# Reading the interface between an antibody Fv and a CopG domain protein

The target, a ribbon-helix-helix CopG domain-containing protein: MKKQRNKYIELRIPSKYKNVFYEKRELIKQEIDRILNSQREFKEIESNEIYDERVFFTIDELYYQKLKELANKYNMKISKLIRSIFFKLI

The starting antibody Fv: VH: EVQLVQSGAEVKKPGSSVKVSCKASGYTFTDHYISWVRQAPGQGLEWMGEIVIDLPIPYYAQKFQGRVTITADESTSTAYMELSSLRSEDTAVYYCARQDGYPDYFFYWGQGTLVTVSS VL: NFMLTQPHSVSESPGKTVTISCTRSSGKIRHAGAQWYQQRPGSAPTTVIYRSSERFSGVPDRFSGSIDSSSNSASLTISGLKTEDEADYYCQSQDVDDPDTVFGGGTKLTVL

Folding the sequences together gives this model.
Amino acid sequence: MKKQRNKYIELRIPSKYKNVFYEKRELIKQEIDRILNSQREFKEIESNEIYDERVFFTIDELYYQKLKELANKYNMKISKLIRSIFFKLI
Amino acid sequence: EVQLVQSGAEVKKPGSSVKVSCKASGYTFTDHYISWVRQAPGQGLEWMGEIVIDLPIPYYAQKFQGRVTITADESTSTAYMELSSLRSEDTAVYYCARQDGYPDYFFYWGQGTLVTVSS
Amino acid sequence: NFMLTQPHSVSESPGKTVTISCTRSSGKIRHAGAQWYQQRPGSAPTTVIYRSSERFSGVPDRFSGSIDSSSNSASLTISGLKTEDEADYYCQSQDVDDPDTVFGGGTKLTVL
């Protein structure tokens, strides 16, 4: 299989979650796949904390297109989508 | 002691390029991002972009996309900012600044480099 | 993308209190926080406040910062004004969804 160039999605989260974010990378991908196949509404999930940690979500080009499709479906930026999914999982 | 020491003032003609250096000392260079901020005479501060040193990944403000290149050399602990296709409105003091929070606090600044663009 | 709006100038007498506002046009300032920098002519900016309300090392406690979520704004308050406080003051915040940092237009503080 020919692997596409990696895409780096930068997003900000509260700093206390940095390690948890990287531990849950595969769960975030699984949740994206579930939401793509869902007819249910998905809304932005926010924290009350300052988002003072910068993290990266690394994906290949094919998965990036999935994220773009999902972001367009819910009319939100990809970074906001990934952050909301992460907050759902913690 | 954290220090950021920039290269000296430059006088440039329109249409040319300038490359400003920023040598960091007193800390582990890859532990912090470097931002570039400029200030035209009598004007405010304007963020140009940043670099994540150890990847490396640069990010550019939309206004400068296509004209600015930000790089770093780990072996010399030096960051660079190159601005091309210079115009008279690019006359400014150019600062490098270390990002001290994750990654948006600027506690340490270089001394500034005056770039004058004149015909 | 967003803007930070500051008054162009403020003035007040020695010993009095001044407040400089910084209003964010979009995105929540409570998530991004806000920083404040002091700049004297011919010098690089120096940090006064970071994370909205924390004083940088060596900054007198008469400088304070705050956030008002309802107006989506930050404020720098300087009590007991001294003539040495005369400078330009910039607020700064960042985008939480894109790699982008923005400075306000700056406020000239005159102490007369």

The site has strand residues, including Glu10, Arg12, Asp52 and Arg54, a loop running from Glu46 to Tyr51, and a basic patch formed by Lys77, Lys80 and Arg83. Antibody residues carry H: or L: for the heavy or light chain, and target residues have no prefix. Numbering is sequential along each chain, not by an antibody scheme.

Every structure and every effect on binding here is computed, not measured. Each candidate makes substitutions in the template, the best design so far, and is compared with it.

## The light-chain loops and the heavy-chain contact with Arg54

Candidate 1, L:R30Y/L:D98S, is predicted to bind far worse. In the template, L:Arg30 of CDR-L1 lies against Asn48 and hydrogen-bonds to its backbone, while L:Asp98 of CDR-L3 forms a salt bridge with Lys77. The candidate has no reliable modelled pose, so its contacts cannot be read, and this pair alone does not show which substitution is responsible.

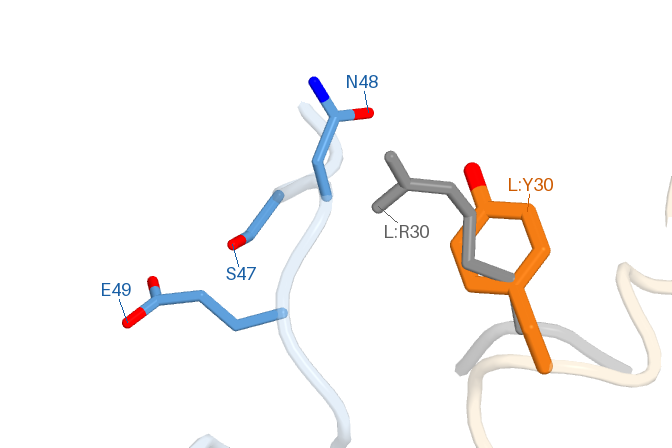
L:R30Y beside Ser47, Asn48 and Glu49, with the old side chain gray, the new one orange and target residues blue. Dashes in these pictures mark polar contacts in a single prediction; the description keeps to bonds found in a majority of the models.

Candidate 2, H:Y33W/L:D100Y, is expected to make little difference. H:Tyr33 in CDR-H1 rests on Arg54, and the larger tryptophan reaches Phe56 as well. L:Arg51 also gains packing against Asp52, while neither residue at L:100 holds a steady contact. The added contact brings no clear benefit, and the template stays.

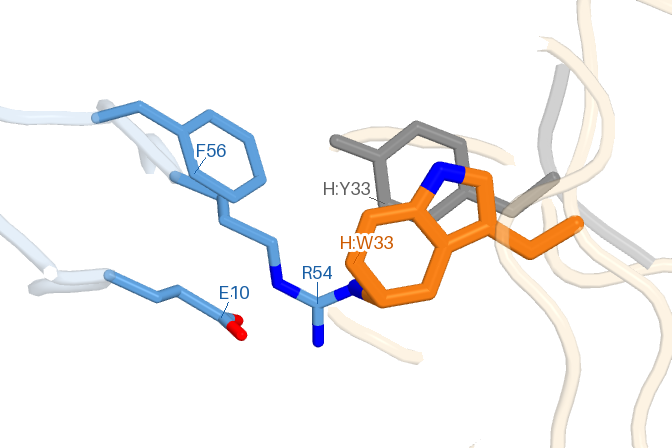
H:Y33W with target residues Glu10, Arg54 and Phe56.

With L:G33A/L:D98M, candidate 3 is predicted to bind about as well as the template, which is kept. The alanine's methyl group turns a glancing contact with Ile50 into packing. Methionine gives up the Lys77 salt bridge and only grazes Arg12. Either both changes are minor or they offset each other.

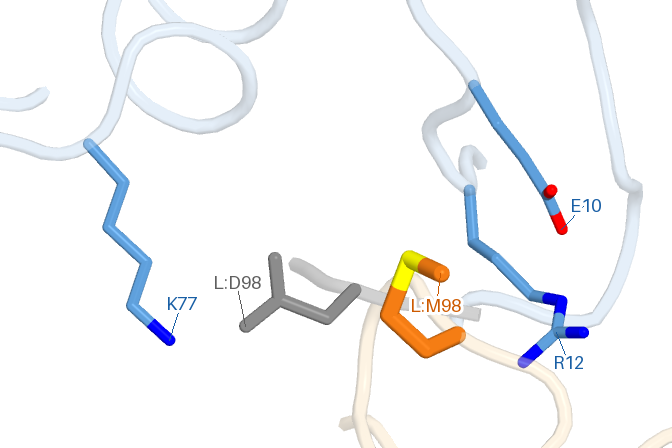
L:D98M with target residues Glu10, Arg12 and Lys77.

The pair in candidate 4, L:H31F/L:D97E, is expected to hurt greatly. L:His31 lies against Glu46 and Tyr51, hydrogen-bonds to the Ser47 backbone and pairs its own backbone with that of Tyr51. L:Asp97 forms salt bridges with Lys80 and Arg83 while its backbone bonds to Ser79. No dependable pose emerges for the candidate. Phenylalanine lacks histidine's polar ring atoms, and glutamate carries its charge farther out, so either could upset a closely fitted arrangement.

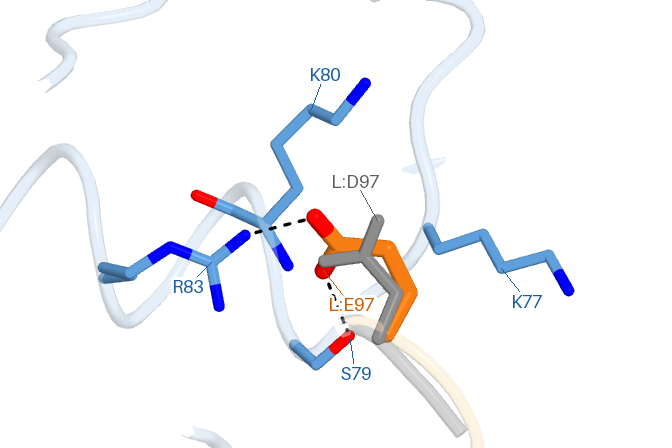
L:D97E with target residues Lys77, Ser79, Lys80 and Arg83.

Candidate 5, L:A32G/L:D98S, leaves predicted binding about level and is not carried forward. Glycine loses a faint touch on Ile50, and serine trades the Lys77 salt bridge for a marginal contact with Arg12. That bridge again looks dispensable. Since L:D98S is tolerated here, L:R30Y becomes the likelier cause of candidate 1's decline.

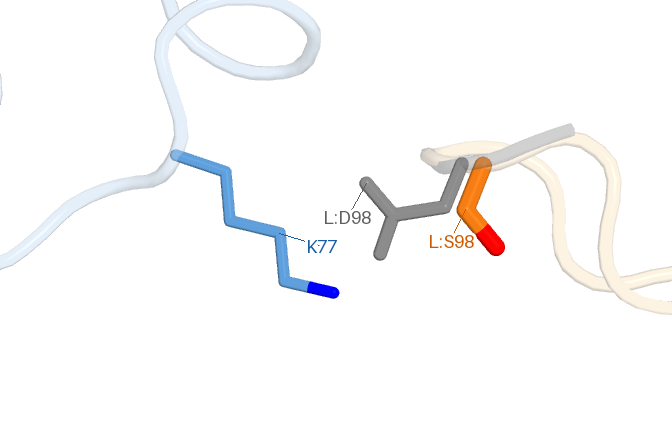
L:D98S with target residue Lys77.

Candidate 6, H:Y33I/H:P56D, is predicted to bind better and becomes the template. Isoleucine only brushes Arg54, where tyrosine packed against it, and position H:56 in CDR-H2 has no steady contact as proline or aspartate. The contacts do not explain this gain, and neither substitution can be credited alone.

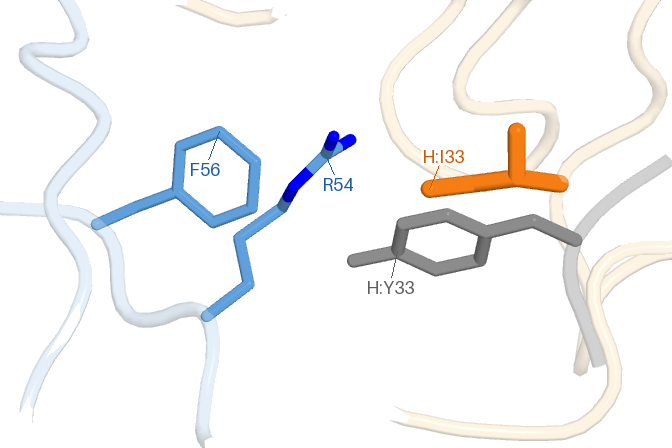
H:Y33I with target residues Arg54 and Phe56.

## CDR-L3 and CDR-H3 at the basic patch and strands

For candidate 7, L:V96D/L:D97H, the prediction is far worse binding. L:Val96 sits against Arg12 and Tyr51, with its backbone bonded to Arg83, and L:Asp97 pairs with Lys80 and Arg83. The candidate cannot be placed on the target with confidence. Putting a charge into a packing position and removing the neighbouring acid are both plausible costs.

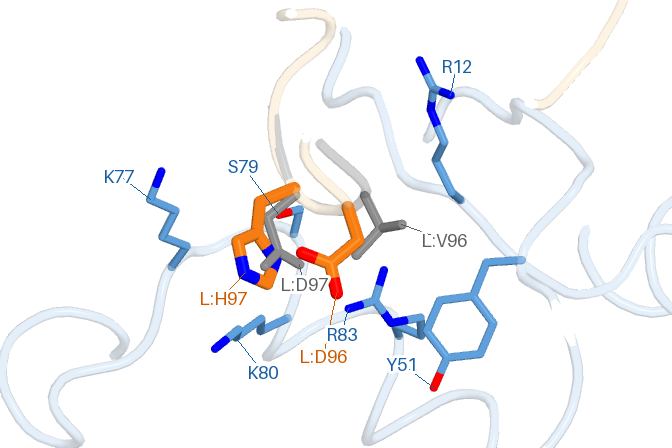
L:V96D and L:D97H with target residues Arg12, Tyr51, Ser79, Lys80 and Arg83.

Candidate 8 carries H:Y102Q/H:P103R, which is expected to help, and both substitutions enter the template. Beforehand, these CDR-H3 residues only pack, H:Tyr102 against Glu53 and Arg54 and H:Pro103 against Asp52. Now H:Gln102 makes a backbone-to-backbone hydrogen bond with Arg54 and lies against Arg54 and Phe56. H:Arg103 runs along Asp52 and Glu53, forming a salt bridge with the latter.

Elsewhere, H:Tyr105 gains a hydrogen bond to Asp52 and the L:Asp95 backbone bonds to Arg12, although L:Arg30 loses its packing on Asn48. Arginine suits this acidic stretch, and removing proline may let the loop settle along the strand, but the pair does not separate these effects.

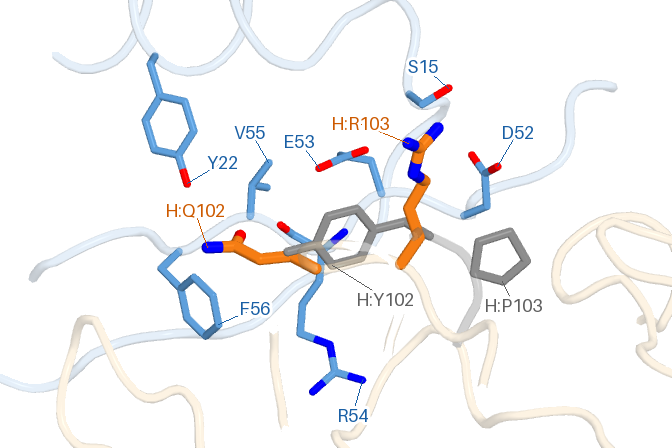
H:Y102Q and H:P103R near Asp52, Glu53, Arg54 and Phe56, with the old binder laid onto the new pose.

Candidate 9, L:V96W/L:P99N, is predicted to bind much worse. Tryptophan still contacts Arg12 and Tyr51, but the backbone bond to Arg83 disappears. So do hydrogen bonds from L:His31 to Tyr51 and from the L:Asp97 backbone to Ser79. L:Asn99 gains a bond to Glu10, which proline only skimmed. One reading is that the bulky indole displaces CDR-L3, though losing proline could also reshape the loop.

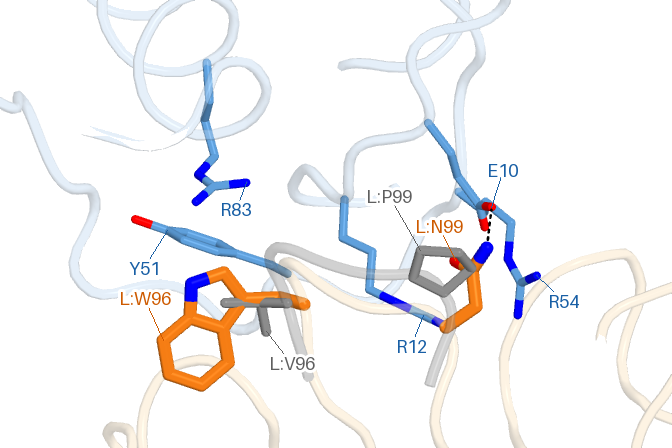
L:V96W and L:P99N with target residues Glu10, Arg12, Tyr51, Arg54 and Arg83.

In candidate 10, H:D104E/L:V96D is expected to hurt. H:Glu104 keeps the aspartate's salt bridges to Arg12 and Arg54 and adds packing on Arg54. L:Asp96, however, loses valine's packing and its backbone bond to Arg83. Farther off, H:Ile33 loses packing on Arg54, H:Leu55 loses it on Tyr8, and H:Arg103 switches its salt bridge from Glu53 to Asp52. Position L:96 is common to candidates 7, 9 and 10, which suggests that a compact nonpolar residue fits best, although it never changes alone.

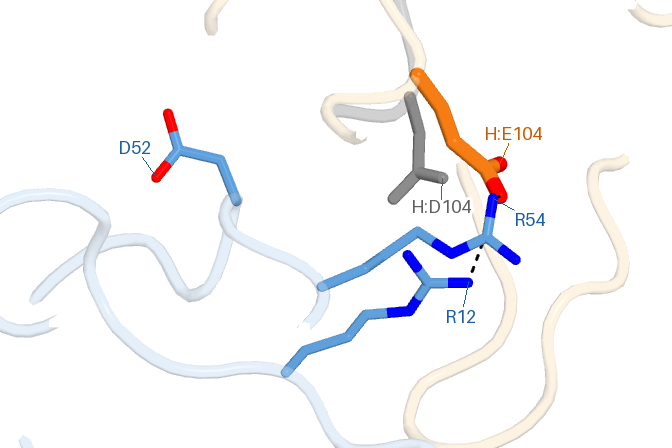
H:D104E with target residues Arg12, Asp52 and Arg54.

Better binding is predicted for candidate 11, L:Q94Y/L:D98E, which becomes the template. L:Tyr94 keeps glutamine's contact with Arg12 and extends to Tyr51, packing against it and hydrogen-bonding to its backbone. L:Glu98 retains the Lys77 salt bridge but lacks the aspartate's backbone bond to Arg12. H:Gln102 loses packing on Phe56, and L:Asp97 loses a bond to Ser79. The added contacts point to the tyrosine, which offers both a ring and a hydroxyl, but its contribution is not isolated here.

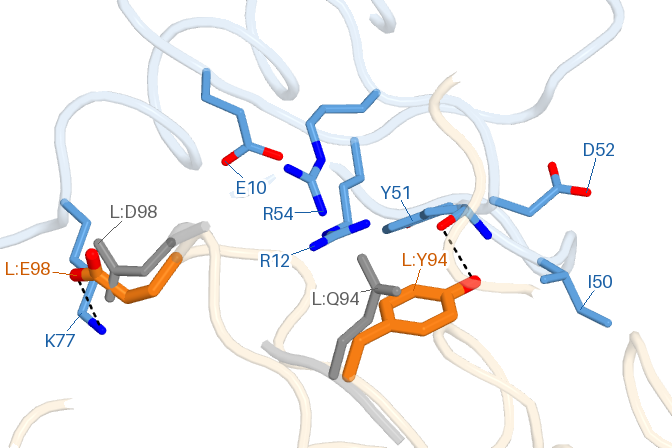
L:Q94Y and L:D98E with target residues including Arg12, Tyr51 and Lys77.

## CDR-L1 and its neighbours around the Glu46–Tyr51 loop

Candidate 12, L:K28T/L:E98D, is expected neither to help nor to hurt, so the template stands. Threonine loses the salt bridge from L:Lys28 to Glu46, the restored aspartate still pairs with Lys77, and L:Tyr94 picks up packing on Asp52. Reversing L:D98E at no evident cost supports the inference that tyrosine drives candidate 11's gain.

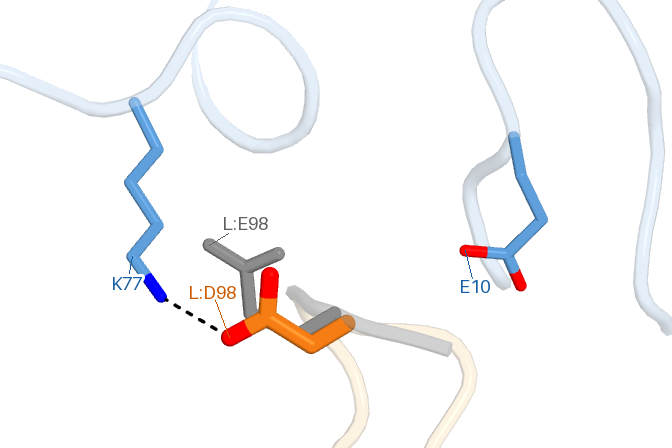
L:E98D with target residues Glu10 and Lys77.

Candidate 13, L:K28Q/L:D100E, is predicted to bind much like the template and does not replace it. Glutamine keeps only a slight touch on Glu46, and either acid at L:100 merely grazes Arg12. L:Tyr94 gains packing on Asp52 while L:Asp97 loses it on Lys80. The Glu46 salt bridge again seems to matter little, as is common for charge pairs that compete with water.

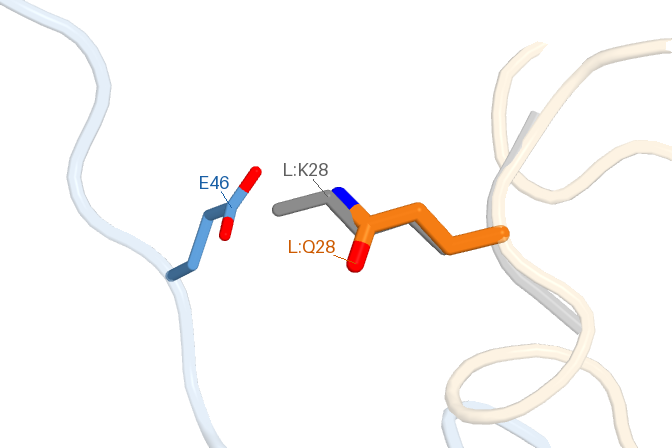
L:K28Q with target residue Glu46.

The substitutions in candidate 14, H:Q102Y/L:H31N, are expected to help and are carried forward. H:Gln102 by now makes only marginal contacts, whereas tyrosine restores the backbone pairing with Arg54 and the packing on Arg54 and Phe56. L:Asn31 gives up histidine's packing on Glu46 and a hydrogen bond to Tyr51. It still packs and pairs backbones with Tyr51, and it bonds to the backbone of Glu49 as well as Ser47. L:Arg30 also gains a bond to Asn48.

A small amide that both donates and accepts hydrogen bonds suits such a loop, though either substitution could account for the gain. Tyrosine's return also suggests that candidate 8 owes more to H:Arg103 than to glutamine.

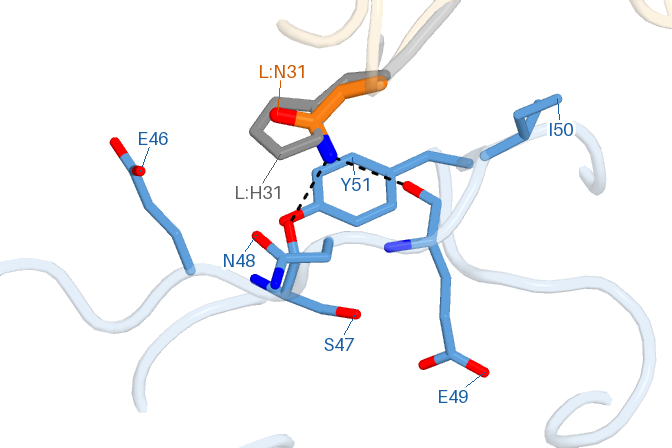
L:H31N with the target loop from Glu46 to Tyr51.

Candidate 15, L:G33A/L:D95S, brings no clear change in predicted binding and is set aside. Alanine, like glycine, scarcely reaches Ile50 here. L:Ser95 keeps the hydrogen bond to Arg12, which comes from the backbone and so probably does not need aspartate. New contacts from H:Arg103 to Glu53 and from L:Tyr94 to Asp52 bring no evident advantage.

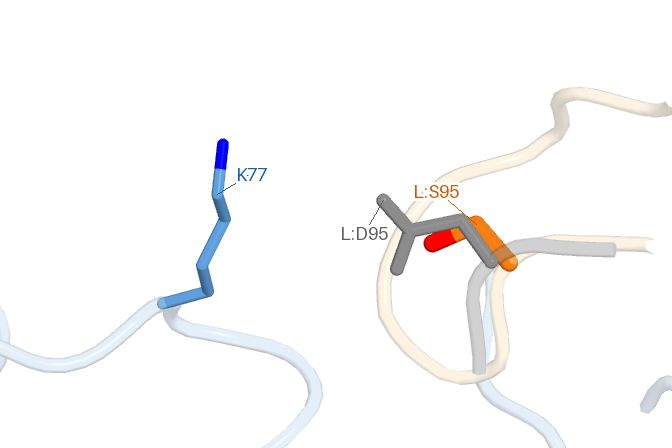
L:D95S with target residue Lys77.

## The whole interface

Candidate 14 is the best design overall and is predicted to bind far better than the start, with a confidently modelled interface. It carries H:Y33I/H:P56D/H:P103R and L:H31N/L:Q94Y/L:D98E.

Its sequence: VH: EVQLVQSGAEVKKPGSSVKVSCKASGYTFTDHIISWVRQAPGQGLEWMGEIVIDLDIPYYAQKFQGRVTITADESTSTAYMELSSLRSEDTAVYYCARQDGYRDYFFYWGQGTLVTVSS VL: NFMLTQPHSVSESPGKTVTISCTRSSGKIRNAGAQWYQQRPGSAPTTVIYRSSERFSGVPDRFSGSIDSSSNSASLTISGLKTEDEADYYCQSYDVDEPDTVFGGGTKLTVL

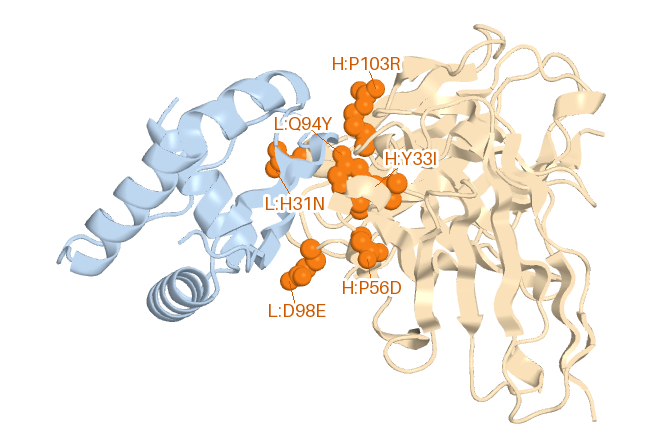
The final complex, with the target pale blue, the binder pale orange and side chains that differ from the start as orange spheres.

Along the target's strands, the predictions favor complementary charges backed by packing. That means an acid at H:104 for Arg12 and Arg54, arginine at H:103 beside Asp52 and Glu53, and tyrosine at H:102 over Arg54 and Phe56. Position H:33 does not need an aromatic ring: isoleucine is favored in company with H:Asp56, for reasons the contacts leave open.

At the target's loop, they favor a hydrogen-bonding side chain such as asparagine at L:31, tyrosine at L:94 reaching Tyr51, and probably arginine at L:30. Near the basic patch, they favor compact, nonpolar L:Val96 against Tyr51, with L:Asp97 facing Lys80 and Arg83. The salt bridges from L:28 and L:98 appear optional, and L:95 and L:100 tolerate the substitutions tried.

The changes to avoid are charge or bulk at L:96, replacement of L:Asp97, tyrosine at L:30 and phenylalanine at L:31. Each of these cautions is inferred from paired substitutions.